Researcher: The target is a polymerase nucleotidyl transferase domain-containing protein from Bacteroidota, possibly a single domain of it: MIEKSIILGLILKIANSINPDKIFLIGSYASGNANNDSDIDLLVIKETKEPKYKRSIEIQRLLIGTKLPVDVVVYTNEEFEKEKNKNYSFVNVAIQDAQLMYERK

The starting binder is a nanobody, numbered sequentially rather than by an antibody scheme: QVQLVETGGGLVQAGGSLRLSCAASGNTSGIWLMGWYRQAPGKQRELVAAILDGGETYYADSVQGRFTISRDNAKNAVYLQMNSLTPEDTAVYFCNAIVLRGGNLGNYDSYWGQGTQVTVSS

The two are predicted to dock like this:
Amino acid sequence: MIEKSIILGLILKIANSINPDKIFLIGSYASGNANNDSDIDLLVIKETKEPKYKRSIEIQRLLIGTKLPVDVVVYTNEEFEKEKNKNYSFVNVAIQDAQLMYERK
Amino acid sequence: QVQLVETGGGLVQAGGSLRLSCAASGNTSGIWLMGWYRQAPGKQRELVAAILDGGETYYADSVQGRFTISRDNAKNAVYLQMNSLTPEDTAVYFCNAIVLRGGNLGNYDSYWGQGTQVTVSS
Repeated sequence: MIEKSIILGLILKIANSINPDKIFLIGSYASGNANNDSDIDLLVIKETKEPKYKRSIEIQRLLIGTKLPVDVVVYTNEEFEKEKNKNYSFVNVAIQDAQLMYERK
Repeated sequence: QVQLVETGGGLVQAGGSLRLSCAASGNTSGIWLMGWYRQAPGKQRELVAAILDGGETYYADSVQGRFTISRDNAKNAVYLQMNSLTPEDTAVYFCNAIVLRGGNLGNYDSYWGQGTQVTVSS
């Protein structure tokens, strides 16, 4: 299992590079159910005009050398607020155990 | 090698305050992150607060607004000011330091102190 201090450091490095509004830790690491095979799942809130399938490319390039198993999804604030209120949406389910790890000041 | 020594634990009544200190010694030039974990009886160890070498901070939700982490890079020390303590804060508190090898997040050394007991009575 990957130490949470490493996950925090990763999140702060991503934040410094791409200047998001927020980064949530989600999934098994956020809920405390992670094991040795678990990925680090991140939900990034960032204003962007890019289509969803392209948004994580910059982050994935930053992470190539880390050898950490990280899955990243990027939502705009509008998309996040809209999805958060839909029962059983990805965001609605993910946010229930999510940890806010970074917020732009 | 990095050695970490915690001080400042003890017994305090609910509503009280404690200040934990952690001093790092040895080969400290590569310390990227310092932080505090805690482990209550029967619970998993949890990250409480952390601070990067650039001053960026994190706090667990359960301690936000009550605990303050600070760092003295010249002394290689980290401090945790704990205010408004409740019995739920009772735990062994561990200092942690992360040293990156060659700047690679997937290649790091993690160092731990021996822990200091914090007990909050009602």

Where does it sit?

Modeller: Mainly against the helix near the target's N-terminus. The binder's CDR1 and CDR2 loops and some framework residues cover target S5, L8, G9 and L12, while CDR3 reaches target E3, I6, L10 and T66. All structures and binding effects here come from computation, not measurement.

Researcher: Take the best design so far as the parent sequence for each variant. Does L33H, in CDR1, weaken or strengthen binding?

Modeller: It is predicted to weaken it. Binder L33 rests against target S5, and with histidine there is no reliable pose. A rigid, polar ring may fit that spot less well than an aliphatic chain.

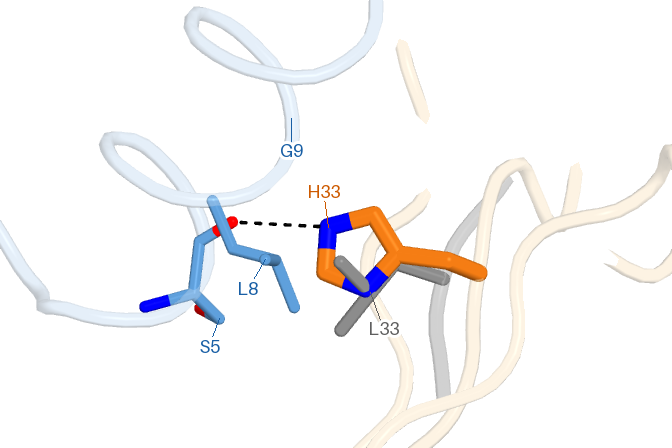
L33H beside target S5, L8 and G9, with the old side chain gray, the new one orange and target residues blue. Here and below, any dashes link polar atoms that lie close in one sampled model; the text counts only contacts that most of the models share.

Researcher: Do W32Q in CDR1 and G103D in CDR3 bring about stronger binding than the parent's?

Modeller: No, predicted binding weakens. Binder W32 lies over target G9, whose lack of a side chain leaves room for a ring, while binder G103 has no lasting contact. The variant finds no convincing pose. Losing the ring is a plausible cause, but the replacements come together.

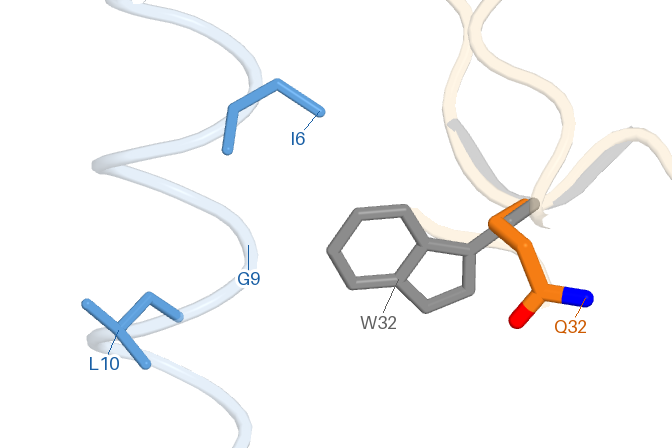
W32Q overlaid on the parent's pose, with target I6, G9 and L10.

Researcher: Does L105K, in CDR3, improve complementarity at the interface?

Modeller: Yes, predicted binding improves greatly, and this becomes the parent sequence. The leucine lies against target L10 and T66, whereas the lysine forms a salt bridge with target D37, suggesting that positive charge suits this acidic loop. The pose also shifts. Binder W32 gains target I6, and binder L52 gains target G9 and K13, while binder L33 loses its contact with target S5 and framework Y37 its hydrogen bonds to it.

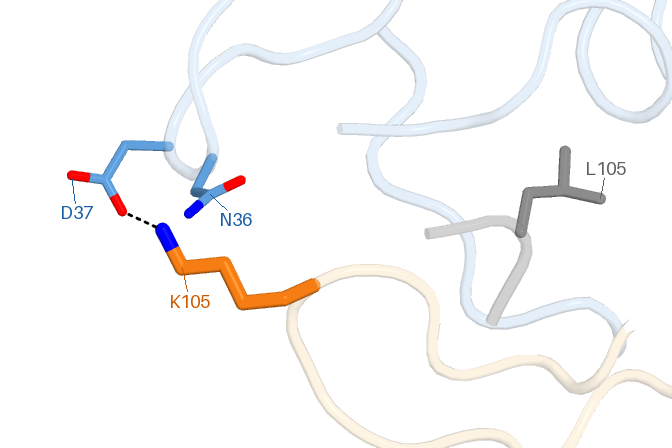
L105K near target N36 and D37, with the old binder overlaid on the new pose.

Researcher: Describe how the variant with D53E and Y58R, both in CDR2, binds compared with the parent.

Modeller: It is expected to bind far more weakly, with no dependable pose. Binder D53 pairs with target K13, and binder Y58 covers target L8 and L12. Glutamate keeps the charge but lengthens the reach, and arginine brings charge to a hydrophobic patch. Either could be responsible.

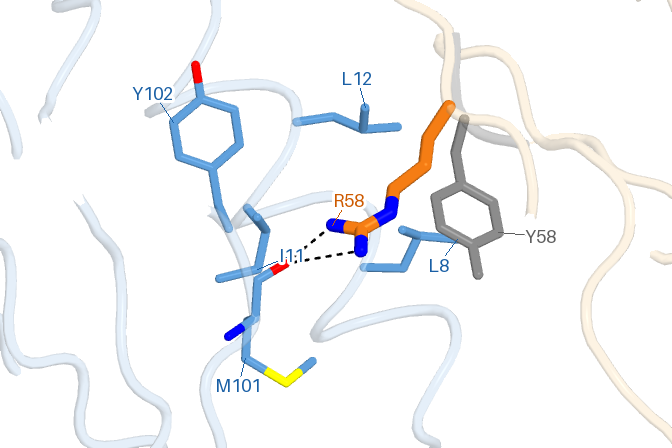
Y58R with target L8, I11, L12, M101 and Y102.

Researcher: Is the W32F variant a stronger binder?

Modeller: No, it is predicted to bind about as well, so the parent stays. Phenylalanine keeps the tryptophan's contacts with target I6, G9 and K13 but gives up T66, and binder L33 regains target S5. A single aromatic ring appears to be enough here.

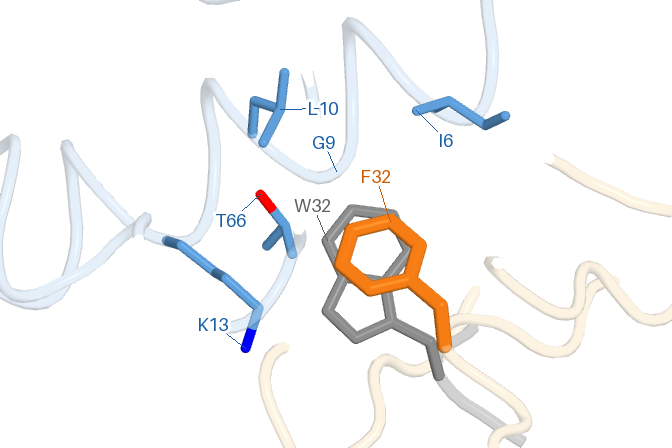
W32F with target I6, G9, L10, K13 and T66.

Researcher: Does binding survive I98F, in CDR3, intact?

Modeller: No, it weakens sharply in the prediction. Binder I98 sits against target I6, and phenylalanine leaves no credible pose. Both are hydrophobic, so the likely problem is size or shape.

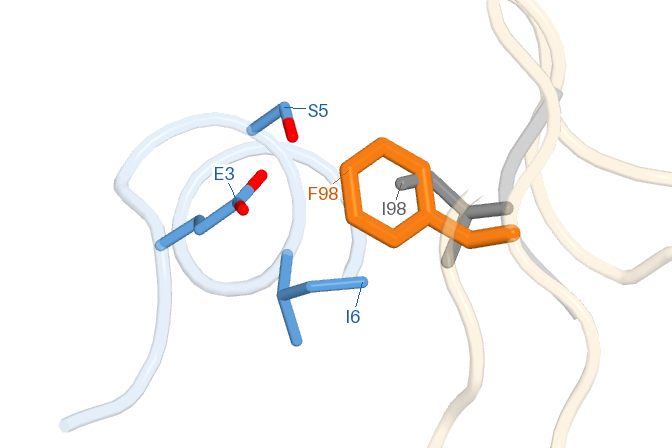
I98F with target E3, S5 and I6.

Researcher: Do L52D, in CDR2, and I98W weaken or strengthen binding?

Modeller: They weaken predicted binding greatly, and the pose becomes uncertain. Binder L52 spans target G9, L12 and K13, where aspartate would put a charge against largely nonpolar surface. Tryptophan facing target I6 is bulkier still than phenylalanine. Both are suspect, and their effects can't be separated.

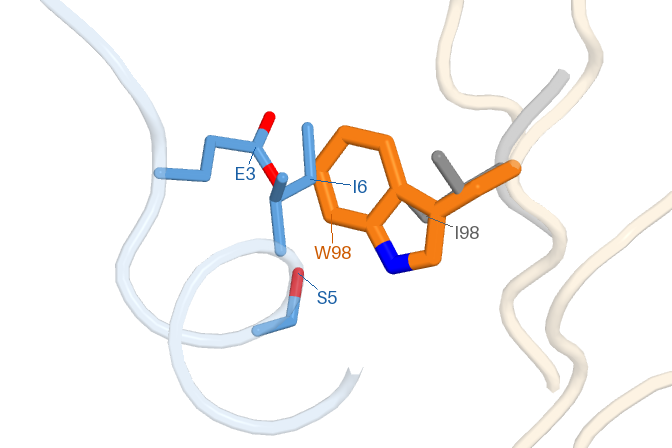
I98W overlaid on the parent's pose, with target E3, S5 and I6.

Researcher: Does S110Y, in CDR3, bring about stronger binding?

Modeller: No, computed binding weakens. The serine only grazes target E3, and tyrosine makes fuller contact with it. However, binder Y108 loses its packing against that glutamate, and binder L100 loses target L68. The added bulk may disturb more useful neighbours.

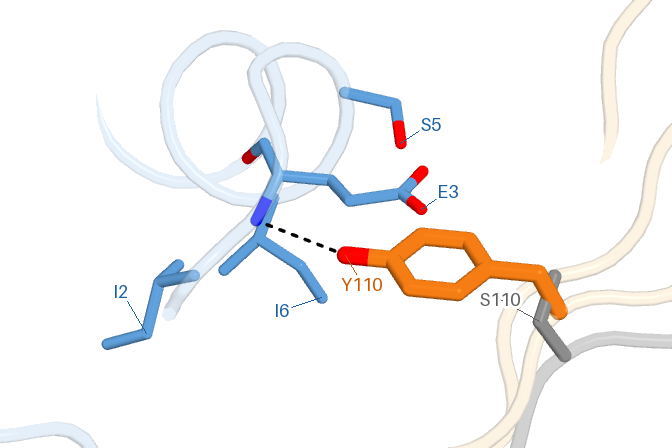
S110Y with target I2, E3, S5 and I6.

Researcher: Do T57R and Y58L, in CDR2, improve complementarity?

Modeller: No, predicted binding worsens. Binder position 57 merely brushes target L12 as either residue. Leucine at 58 keeps target L8 but no longer reaches L12, which binder E56 now contacts. Reduced cover of the leucine patch may matter, though the arginine could contribute.

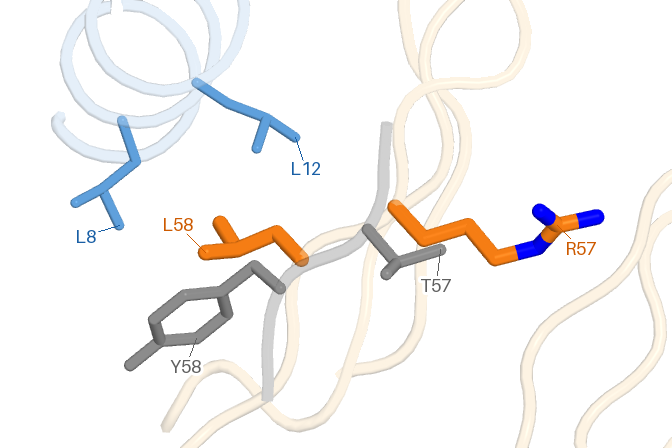
Y58L and T57R with target L8 and L12.

Researcher: How does the variant with I98R and G106Y, both in CDR3, compare with the parent?

Modeller: It is modelled as binding much more weakly, without a trustworthy pose. Arginine puts a long, charged chain opposite target I6. Binder G106 lies lightly against target I2, K67, L68 and P69, perhaps with little room for tyrosine. Neither replacement is isolated, but the result fits a preference for something compact at 98.

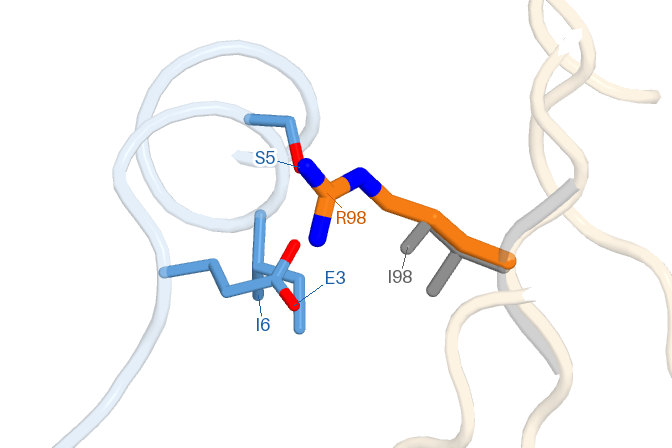
I98R overlaid on the parent's pose, with target E3, S5 and I6.

Researcher: Is the variant with W32Y and L52Y a stronger binder?

Modeller: Yes, far stronger by prediction, and both carry into the parent sequence. Binder Y32 keeps target I6 and K13, gives up G9 and T66, and hydrogen-bonds to the I6 backbone. Binder Y52 keeps target G9 and L12, trades K13 for S5, and hydrogen-bonds to the S5 backbone. Tyrosine offers both a flat face and a hydroxyl, which probably suits this exposed helix, though the credit belongs to the pair.

Nearby, binder L33 gains target S5 and I6, and framework L47 gains S5. Binder E56 loses target N16, binder Y58 loses target L12, and binder Y108 loses a bond to the target E3 backbone.

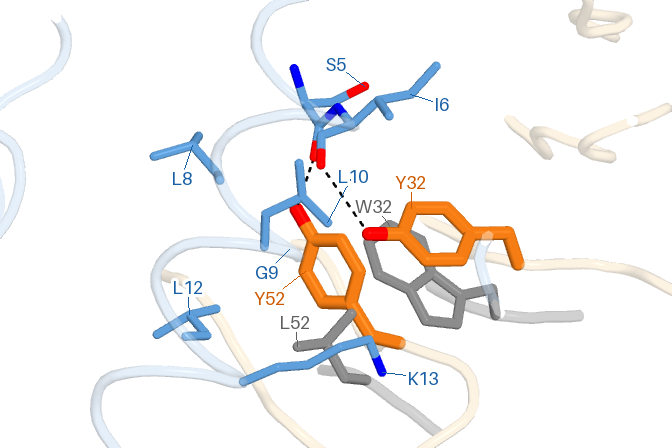
W32Y and L52Y with target S5, I6, L8, G9, L10, L12 and K13.

Researcher: Does binding survive Y32F and Y52I intact?

Modeller: No, predicted binding falls steeply. Binder F32 and I52 still lie along the helix, both touching target G9 and K13, but neither can make the backbone hydrogen bonds. Binder E56 exchanges its salt bridge with target K13 for a bond to N16, binder L33 loses target I6, and binder L47 loses target S5. Hydrophobic packing alone seems a poor substitute for the tyrosine pair.

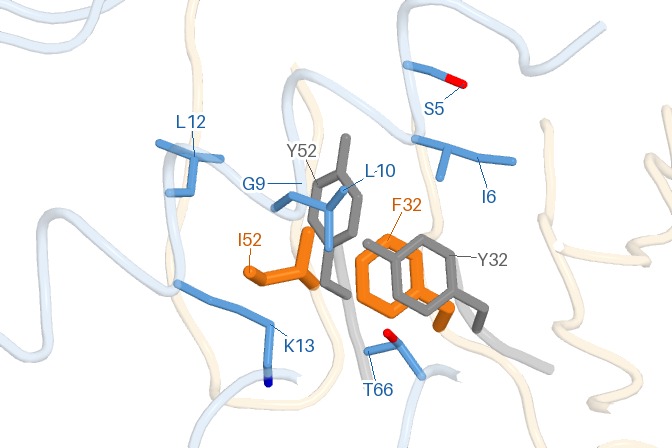
Y32F and Y52I with target S5, I6, G9, L10, L12, K13 and T66.

Researcher: Do L33M and T57V weaken or strengthen binding?

Modeller: They strengthen it in the prediction, and both join the parent sequence. Binder L33 contacts target S5 and I6, whereas methionine only skims S5. Valine at 57, like threonine, hardly meets target L12. These contacts don't explain the gain. Binder Y32 does add a hydrogen bond to the target L10 backbone, so the benefit may be indirect.

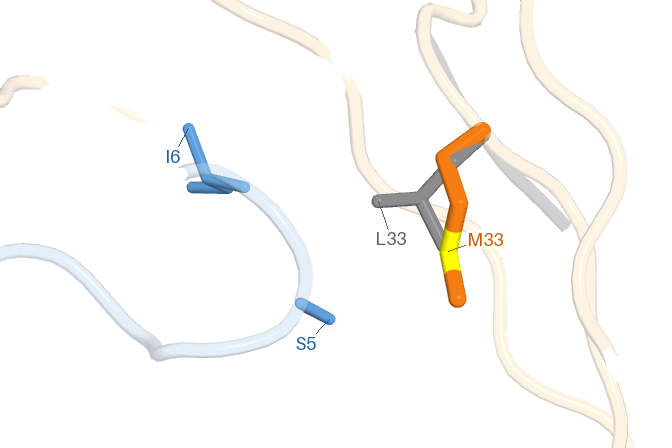
L33M with target S5 and I6.

Researcher: Do E56G and Y58D, in CDR2, bring about stronger binding?

Modeller: No, much weaker binding is expected, and no clear pose emerges. Glycine removes binder E56's salt bridge with target K13 and its packing against K13 and L12. Aspartate swaps the ring on target L8 for a charge. Either loss could account for it.

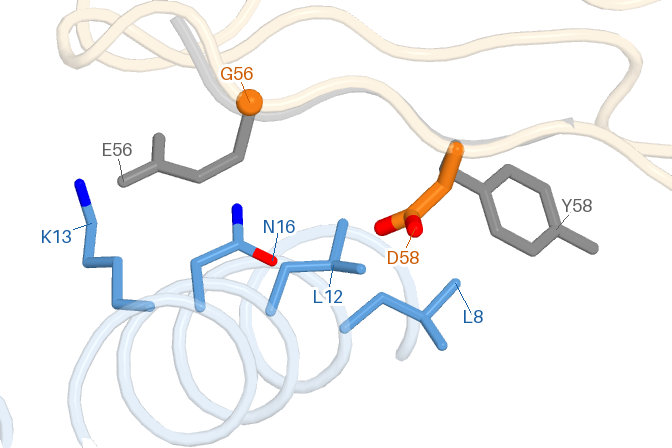
Y58D and E56G overlaid on the parent's pose, with target L8, L12, K13 and N16.

Researcher: Does Y52N improve complementarity?

Modeller: No, predicted binding worsens severely, leaving no reliable pose. Asparagine can form hydrogen bonds, but it is probably too short to reach the target S5 backbone while covering G9 and L12 as the tyrosine does. This single replacement shows that position 52 matters in its own right.

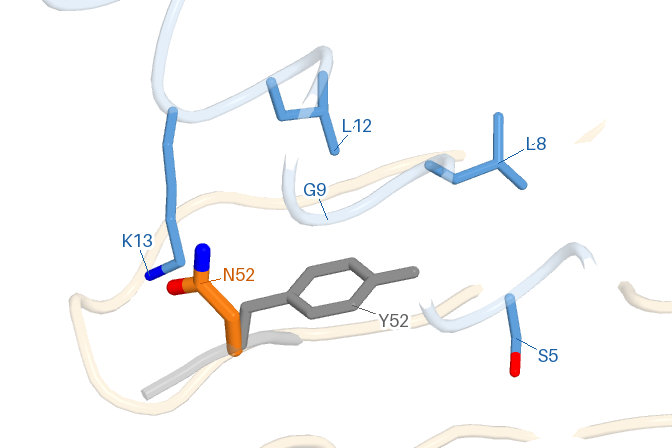
Y52N overlaid on the parent's pose, with target S5, L8, G9, L12 and K13.

Researcher: Describe how the variant with Y32Q and G102M binds compared with the parent.

Modeller: Far more weakly, according to the prediction, with the pose unresolved. Binder Y32 bonds to the backbone of target I6 and L10 and lies against I6 and K13, whereas G102, in CDR3, just grazes target K67. Glutamine at 32 again accompanies a loss, suggesting that the ring matters, although it again comes with a glycine replacement.

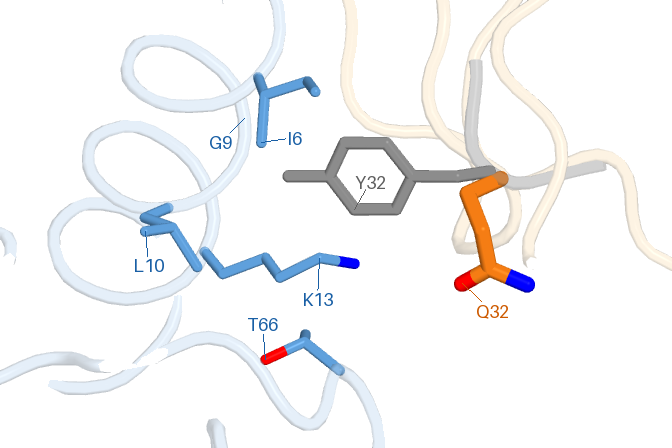
Y32Q overlaid on the parent's pose, with target I6, G9, L10, K13 and T66.

Researcher: Is the variant with L100S and Y108K, both in CDR3, a stronger binder?

Modeller: No, it is predicted to be a much weaker one, with no settled pose. Binder L100 nestles among target I6, T66 and L68. Binder Y108 lies on target E3 and I6 and hydrogen-bonds to E3 and the M1 backbone. Lysine might pair with E3, but together the replacements strip away nonpolar cover around I6, which may outweigh that.

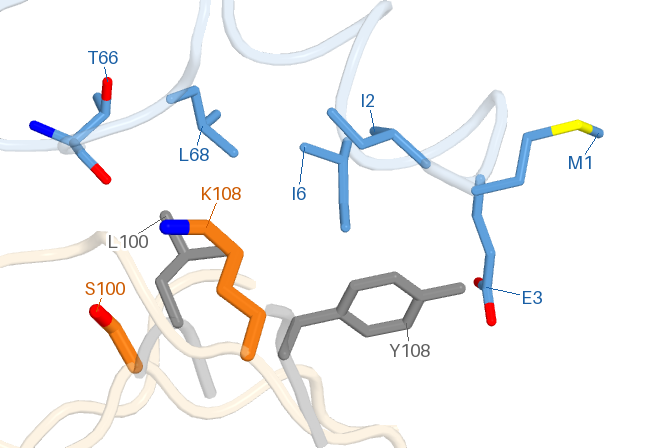
Y108K and L100S overlaid on the parent's pose, with target M1, I2, E3, I6, T66 and L68.

Researcher: Which design comes out best overall?

Modeller: The one carrying W32Y, L33M, L52Y, T57V and L105K. It has a confidently modelled interface and is predicted to bind far better than the start.

Its sequence is: QVQLVETGGGLVQAGGSLRLSCAASGNTSGIYMMGWYRQAPGKQRELVAAIYDGGEVYYADSVQGRFTISRDNAKNAVYLQMNSLTPEDTAVYFCNAIVLRGGNKGNYDSYWGQGTQVTVSS

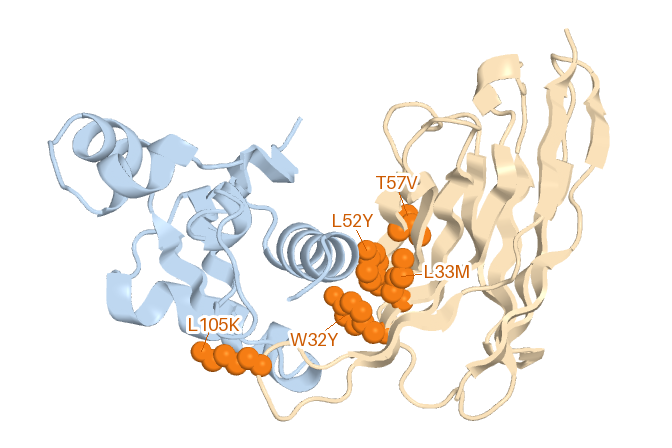
The final complex, with the target pale blue, the binder pale orange and side chains that differ from the start as orange spheres.

Researcher: What does this target want from a binder?

Modeller: The predictions favor tyrosines at binder positions 32 and 52, lying along the target helix and hydrogen-bonding to its backbone. They favor nonpolar cover for target I6 from binder I98, L100 and Y108, and for target L8 from binder Y58. Charge is best placed opposite a partner: binder D53 and E56 against target K13, and binder K105 at the acidic loop, where it finally bridges to target D39 and bonds to the D37 backbone. Binder M33 and V57 are favored as a pair, for unclear reasons.

They argue against a bulky ring at binder 98 or 110, histidine at 33 and a short polar side chain at 52. With less certainty, since those replacements come in pairs, they also disfavor glutamine at 32, charge at 58 or 98, and giving up the side chains at 56, 100 and 108.